Client: The target is a Zn-dependent hydrolase: MTSKSRYQVCERVYAVGGDDITGGGDCCIYLVDCNSELLLIDAGVGRNTGRMMDLIGSLGFNPVSISTLILTHAHIDHIGGAKEVRDRTGCVVIAHRMDLDPIENGGSVTGSDLYGVRYDPVKVDRVIEGRSETFRCGDLDLLCIHTPGHTPGSISILIEVEGEKVLFGQDIHGPFFPELGSDLSLWRSSMHRLLELEADILCEGHFGVYYGKEEVRRYIEGYLTYYS

The starting nanobody is: QVQLVETGGGLVQPGGSLRLSCTASGFPFHNSEMNWVRQAPGKGLEWLSSISSLGYYTTYADSVKGRFTISRDNAKNTLYLQMNSLQPDDTAVYFCARSPGLMLFLYFDYWGQGTQVTVSS

Structure prediction before any mutation:
């Protein structure tokens, strides 16, 4: 642990965006080393893409090796940089059907007007239609799970690295606004589905990283209690 | 139980300085973006400043930029606002608040009770 960069979450996994990393309204942005290819999970608000790319370079990766961008849900602080990332890298953009329209066309449910940011829409190359789908990035399987509630098309991603399950849970904590497509009942069902995974590491959409099966369980159960 | 408690308010003359503190408990303060917000008499809420979870990034409203400095000490679970060159229109109740991620029209999930600052000759 003491020899790791402050950006490294675990083997192959890095936090490359967020309030202490890129600042400026970005969600947590995660980079996964897929062995010669890179996976990016979310793209921030779109004001800090250059800074994020510079950081990726400083970690010893080539940012143009980003082959896959997964957008966890259609809020501006997650999708705002997606077009720029795609334009710079040629990556395949993946998202769920239920968030597809705001990602590709914009609209009030993205929250862009409330952030005071212009959203530049991006085309989605691979659309997840069902409750789960597995994609391949380099030598890693990416299990994408439909976990609606924060938005209709929210997805969580599970990977396994050296025997540890790493869960990218997006905005587990909320908040929930019906006018932005939130549904608390669906969210509760999704949280129980995530608890069944028994992940070893949780990479949260805004509140950082949680280590150990018990800590991950407590985090999710804590929010189930908070919103009960 | 989540608590945010502001201290350090009071009466000060124009041009003076004050340092506000906000002590946090009941949540992972070191994982939280924190904010200062004020409410002047008869007015709505005004966002003043934000600081990232570890303190690497700060932002300021134009009305206080250059005069106010946000800082934090994560070992003490404490947020600070150093206020210099105070003017009568800085008179307000000052709150600390936690960002839940999506900044939706001054939406913060945890709020302090506030501390009064009065700038008066």
């Amino acid at each position: 642990m003491t020899s790791k960069s402050r950006y490294q979450v675990c083997e192959r996994v890095y936090a490359v965006g967020g309030d202490d990393i890129t600042g400026g309204g970005d969600c947590c942005i995660y980079l996964v080393d897929c062995n010669s290819e890179l996976l990016l999970i979310d793209a921030g608000v779109g004001r800090n893409t250059g800074r994020m790319m510079d950081l990726i370079g400083s970690l010893g990766f080539n940012p143009v090796s980003i082959s896959t961008l997964i957008l966890t849900h259609a809020h501006i602080d997650h999708i705002g940089g997606a077009k720029e990332v795609r334009d710079r890298t040629g990556c395949v953009v993946i998202a769920h059907r239920m968030d597809l329209d705001p990602i590709e066309n914009g609209g009030s449910v993205t929250g862009s007007d409330l952030y005071g940011v212009r959203y530049d829409p991006v085309k989605v190359d691979r659309v997840i239609e069902g409750r789960s789908e597995t994609f391949r990035c380099g030598d890693l399987d990416l299990l994408c799970i439909h976990t609606p509630g924060h938005t209709p098309g929210s997805i969580s991603i599970l990977i396994e690295v050296e025997g540890e399950k790493v869960l990218f849970g997006q905005d587990i904590h909320g908040p929930f606004f019906p006018e932005l497509g939130s549904d608390l009942s669906l969210w509760r069902s999704s949280m129980h589905r995530l608890l069944e995974l028994e992940a070893d590491i949780l990479c949260e959409g805004h509140f950082g990283v949680y280590y150990g099966k018990e800590e991950v369980r407590r985090y999710i159960e804590g929010y189930l209690t908070y919103y009960s | 139980q989540v608590q945010l408690v502001e201290t350090g308010g009071g009466l000060v003359q124009p041009g003076g300085s004050l340092r506000l503190s906000c002590t946090a408990s009941g949540f992972p303060f070191h994982n939280s973006e924190m904010n200062w917000v004020r409410q002047a008499p008869g007015k709505g809420l005004e966002w003043l400043s934000s600081i990232s979870s570890l303190g690497y990034y700060t932002t300021y409203a134009d009305s206080v930029k250059g005069r106010f400095t946000i800082s934090r000490d994560n070992a003490k679970n404490t947020l600070y606002l150093q206020m210099n060159s105070l003017q009568p229109d800085d008179t307000a109740v000052y709150f600390c608040a936690r960002s839940p991620g999506l900044m939706l029209f001054l939406y913060f999930d945890y709020w302090g009770q506030g501390t009064q600052v009065t700038v008066s000759s």

Consultant: All structures and binding changes discussed here are computed predictions, not measurements.

Client: The first trial changes binder Asn31 to Phe, numbering sequentially along each chain. What happens?

Consultant: Asn31, in CDR1, hydrogen-bonds to target Tyr210 and the backbone of target Phe207. The mutation is predicted to impair binding, so the start remains the parent sequence, the best design so far. The variant cannot be placed reliably, but a phenyl ring cannot supply those bonds, which may explain the loss.

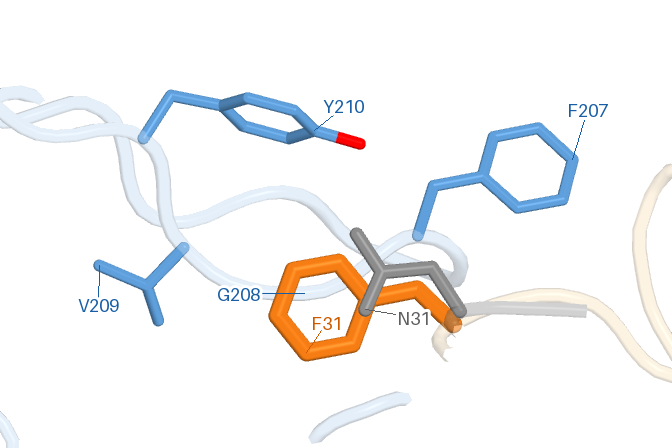
Asn31 to Phe, with the old side chain gray, the new one orange, and target residues including Phe207 and Tyr210 blue. In every panel, a dashed line is a polar contact in that particular model; only those that persist from model to model count as bonds in the text.

Client: What about Tyr56 to Asp, in CDR2?

Consultant: Tyr56 rests against target Arg6 and Asp20, and its backbone hydrogen-bonds to the latter. Aspartate is predicted to impair binding severely and is dropped. No dependable pose emerges, though it plausibly sacrifices ring packing and brings a repelling charge near target Asp20.

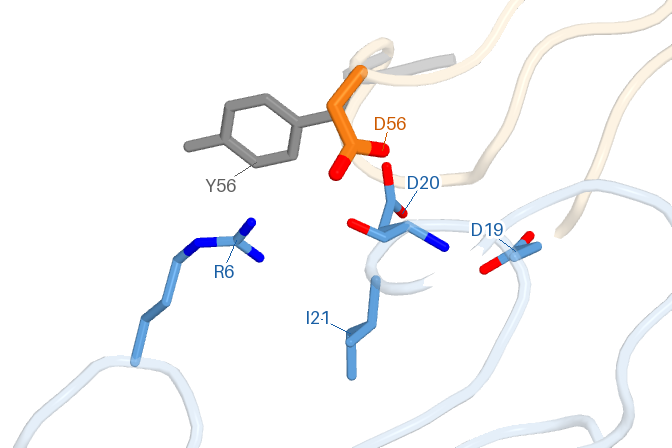
Tyr56 to Asp, overlaid on the parent's pose beside target Arg6 and Asp20.

Client: And Leu102 to Lys, in CDR3?

Consultant: Leu102 contacts target Tyr115 and Pro175. This mutation is predicted to impair binding greatly, leaving the parent sequence unchanged. Where the lysine sits is uncertain, but burying a charge against those rings is probably costly.

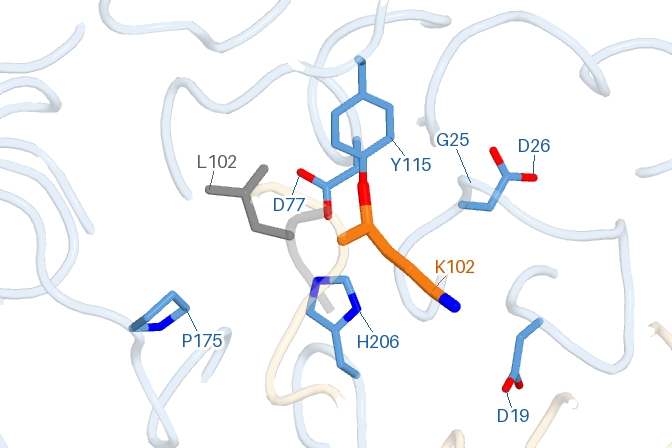
Leu102 to Lys, with target residues including Asp77, Tyr115 and Pro175.

Client: How does Leu102 to Phe fare?

Consultant: It replaces the same leucine against target Tyr115 and Pro175, and is predicted to improve binding. Phe102 enters the parent sequence. The ring keeps target Tyr115, leaves Pro175, and reaches His75, Gly111 and Leu180, suggesting that a larger nonpolar group fills this site better. Nearby, binder Met103 takes over target Leu114 and Phe177 from binder Leu104 and loses its backbone bond to target Tyr115, which Leu104 now touches.

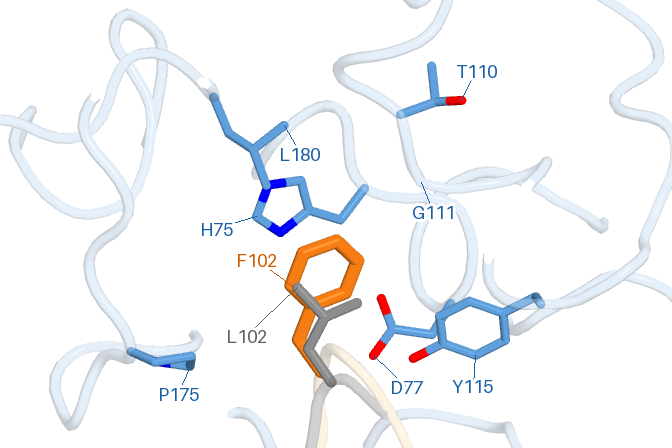
Leu102 to Phe, with target residues including His75, Gly111, Tyr115 and Leu180.

Client: What does Tyr110 to Ser do?

Consultant: In the parent sequence, this CDR3 tyrosine leans on Tyr226 in a target helix. Serine is predicted to impair binding sharply and is not kept. It makes no lasting target contact, and among other CDR3 shifts, binder Arg98 leaves target Phe207. Losing the aromatic contact is the likely cause.

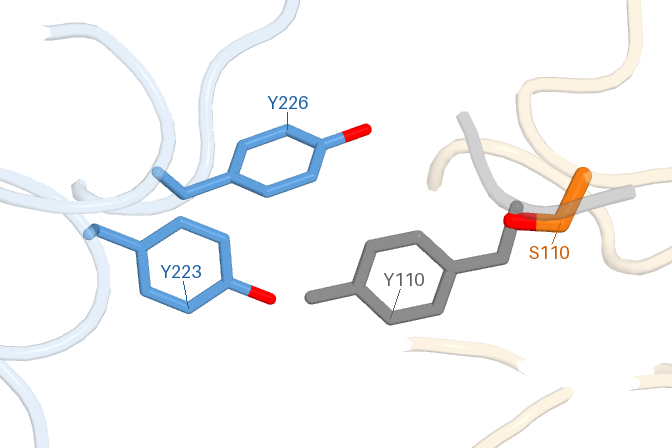
Tyr110 to Ser, beside target Tyr223 and Tyr226.

Client: And Tyr110 to Pro?

Consultant: Again the ring against target Tyr226 is replaced. Proline is also predicted to impair binding severely, so tyrosine stays. Proline has no steady hold on the target, and a new hydrogen bond from binder Asp109 to target Tyr226 does not rescue it. Both variants point to a need for the large aromatic side chain.

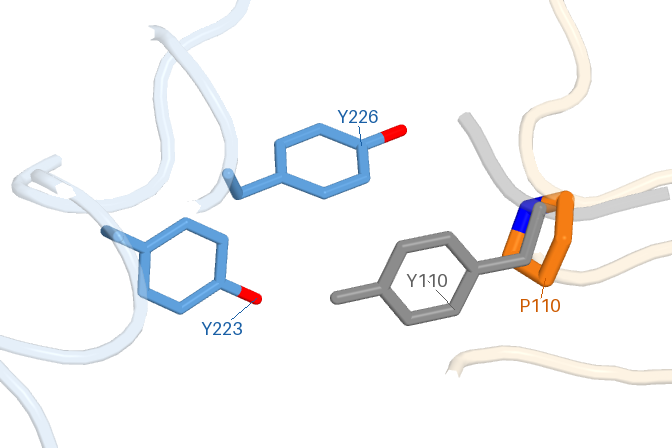
Tyr110 to Pro, beside target Tyr223 and Tyr226.

Client: What follows from Ser99 to Asn, in CDR3?

Consultant: Ser99 only grazes target Phe207. The mutation is predicted to impair binding greatly and is discarded. Asparagine grazes the same residue, so direct contacts do not explain the result. It may reshape the loop: binder Gly101 switches its backbone bond from target Tyr115 to His206, and binder Leu106 loses target Leu114.

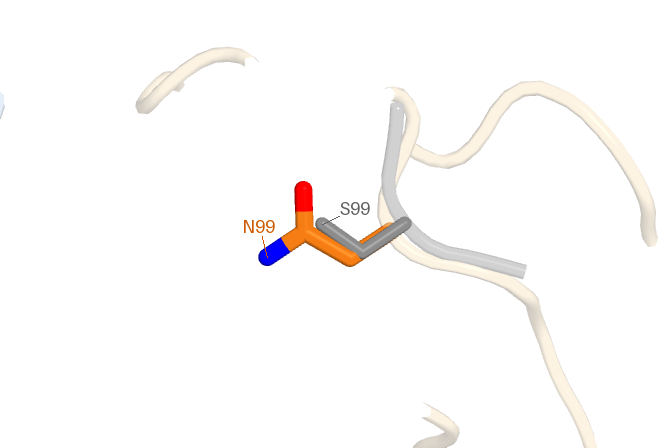
Ser99 to Asn, with no target residue near enough to be drawn.

Client: How about Tyr107 to Trp?

Consultant: Tyr107, also in CDR3, lies against target Pro175 and Phe177. Tryptophan is predicted to impair binding, and the parent sequence stands. It keeps both partners, but binder Leu104 loses target Tyr115 and binder Leu106 loses target Leu114. The bigger ring may unsettle its neighbours.

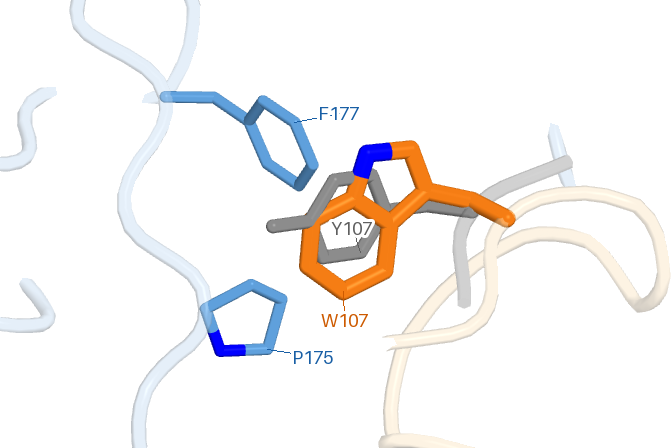
Tyr107 to Trp, with target Pro175 and Phe177.

Client: Back in CDR2, what about Ser53 to Lys?

Consultant: Ser53 hydrogen-bonds to target Asp19 through its hydroxyl, and to Asp19 and Asp20 through its backbone. Lysine is predicted to impair binding and is not retained. It preserves the backbone bonds, forms a salt bridge with target Asp19, and reaches target Phe207 and the His206 backbone. However, binder Met103 and Leu106 lose hydrophobic contacts. Those losses, or the cost of confining a long charged chain, may outweigh the gains.

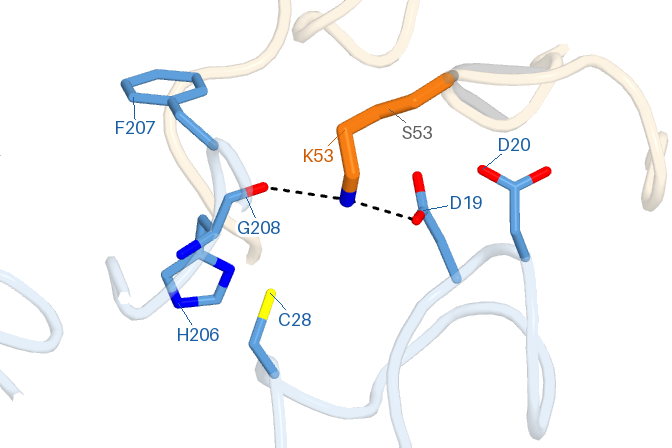
Ser53 to Lys, with target residues including Asp19, Asp20, His206 and Phe207.

Client: What is the effect of Arg98 to Glu?

Consultant: Arg98, at the base of CDR3, rests on target Phe207 and hydrogen-bonds to target Tyr223. Reversing its charge is predicted to impair binding severely, so arginine remains. There is no trustworthy pose, but the shorter, acidic glutamate probably cannot reproduce those interactions.

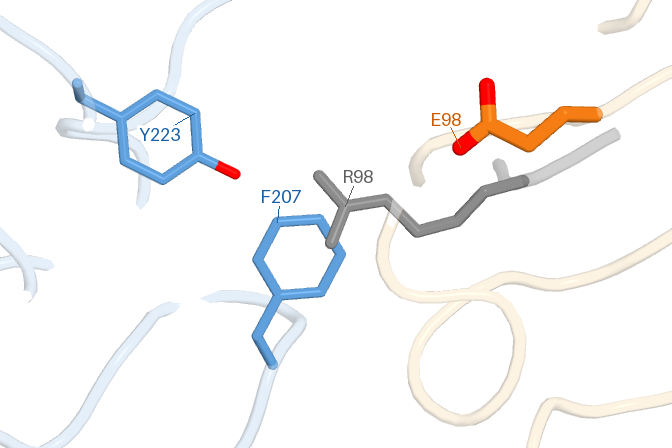
Arg98 to Glu, with target Phe207 and Tyr223.

Client: And Leu104 to Arg?

Consultant: This CDR3 leucine touches target Tyr115. Arginine is predicted to improve binding and joins the parent sequence. It holds that contact and extends to target Gly25. No salt bridge appears, so the benefit may come from its longer reach.

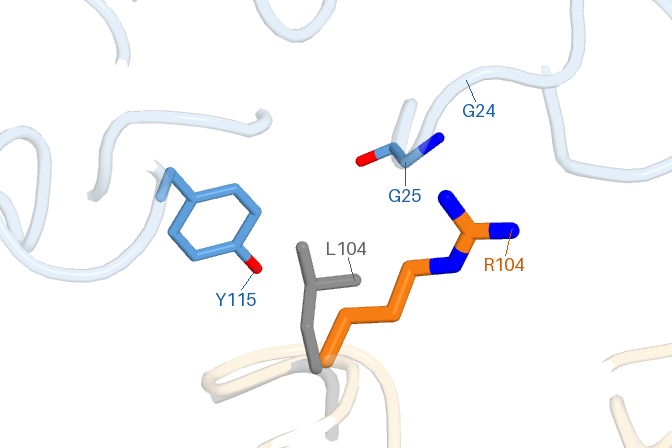
Leu104 to Arg, with target Gly24, Gly25 and Tyr115.

Client: How does Gly101 to Ser turn out?

Consultant: Gly101, in CDR3, bonds through its backbone to target Tyr115. Adding a side chain is predicted to impair binding greatly, so glycine is kept. Serine presses against target His206, the Tyr115 bond disappears, and binder Pro100 loses its backbone bond to target His173. The loop seems to need glycine's small size or backbone freedom.

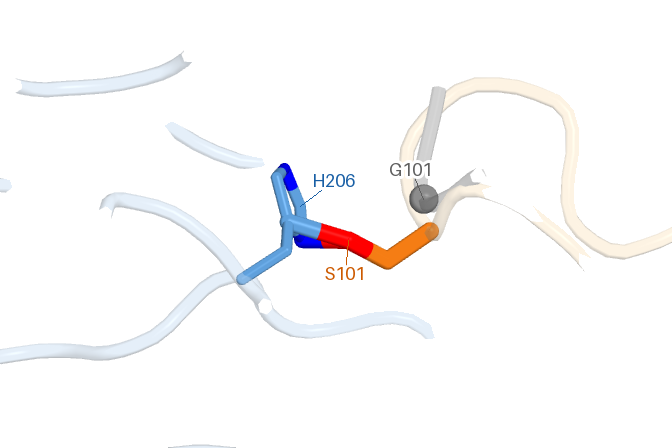
Gly101 to Ser, beside target His206.

Client: What about Asn31 to Gly?

Consultant: In the current parent sequence, Asn31 lies against target Phe207 and bonds to its backbone and to target Tyr210. Glycine is predicted to impair binding and is set aside. It merely brushes target His206 and Phe207. Since both a large and a tiny replacement fall short, the amide's hydrogen bonds are probably what matters.

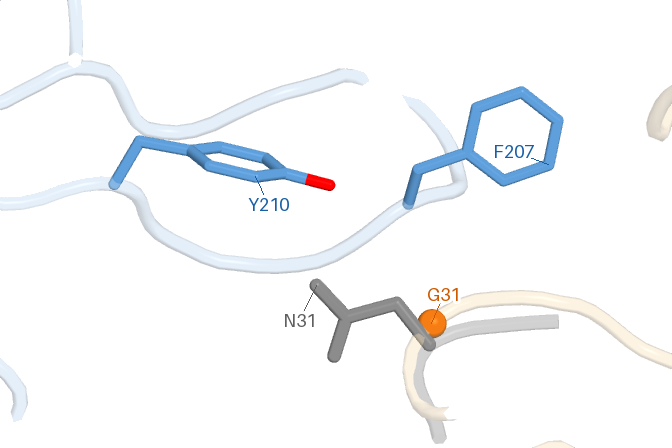
Asn31 to Gly, with target Phe207 and Tyr210.

Client: And Tyr57 to Asn, in CDR2?

Consultant: Tyr57 stretches along the target loop from Asp20 to Gly23 and hydrogen-bonds to its backbone at Ile21. The mutation is predicted to improve binding and is carried forward. Asparagine exchanges those contacts for a hydrogen bond to the backbone of target Asp19. A compact polar group may suit this acidic loop, though contacts alone do not explain the gain.

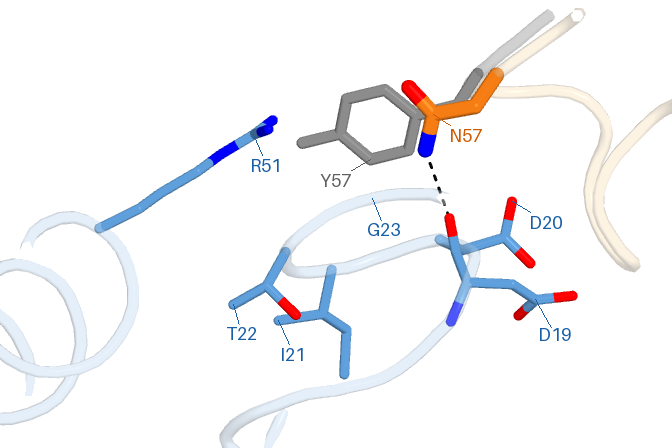
Tyr57 to Asn, with target Asp19 through Gly23 and Arg51.

Client: Which design ranks highest overall?

Consultant: The one combining Tyr57 to Asn, Leu102 to Phe and Leu104 to Arg, which together are predicted to improve binding greatly over the start. Its sequence is: QVQLVETGGGLVQPGGSLRLSCTASGFPFHNSEMNWVRQAPGKGLEWLSSISSLGYNTTYADSVKGRFTISRDNAKNTLYLQMNSLQPDDTAVYFCARSPGFMRFLYFDYWGQGTQVTVSS

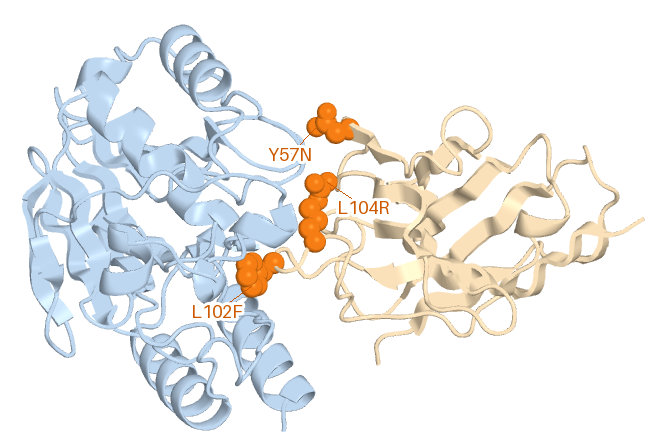
The whole final complex, with the target pale blue, the binder pale orange, and side chains differing from the start as orange spheres.

Client: What does this target want from a binder?

Consultant: The predictions favor a CDR3 that covers the target's nonpolar surface around Leu114, Tyr115, Pro175 and Phe177. On the binder, that means aromatic Phe102, long Arg104 and Tyr107, supported by hydrophobic Met103 and Leu106. They also favor binder Arg98 against target Phe207 and Tyr223, and the ring of binder Tyr110 against target Tyr226.

Elsewhere they favor compact hydrogen-bonding residues: binder Asn31 for target Phe207 and Tyr210, and binder Ser52, Ser53 and Asn57 for target Asp19 and Asp20, with binder Tyr56 packing alongside.

They argue against acids at binder positions 56 and 98, lysine at 53 or 102, removing the amide at 31 or the aromatic ring at 110, and extra bulk at 99, 101 or 107.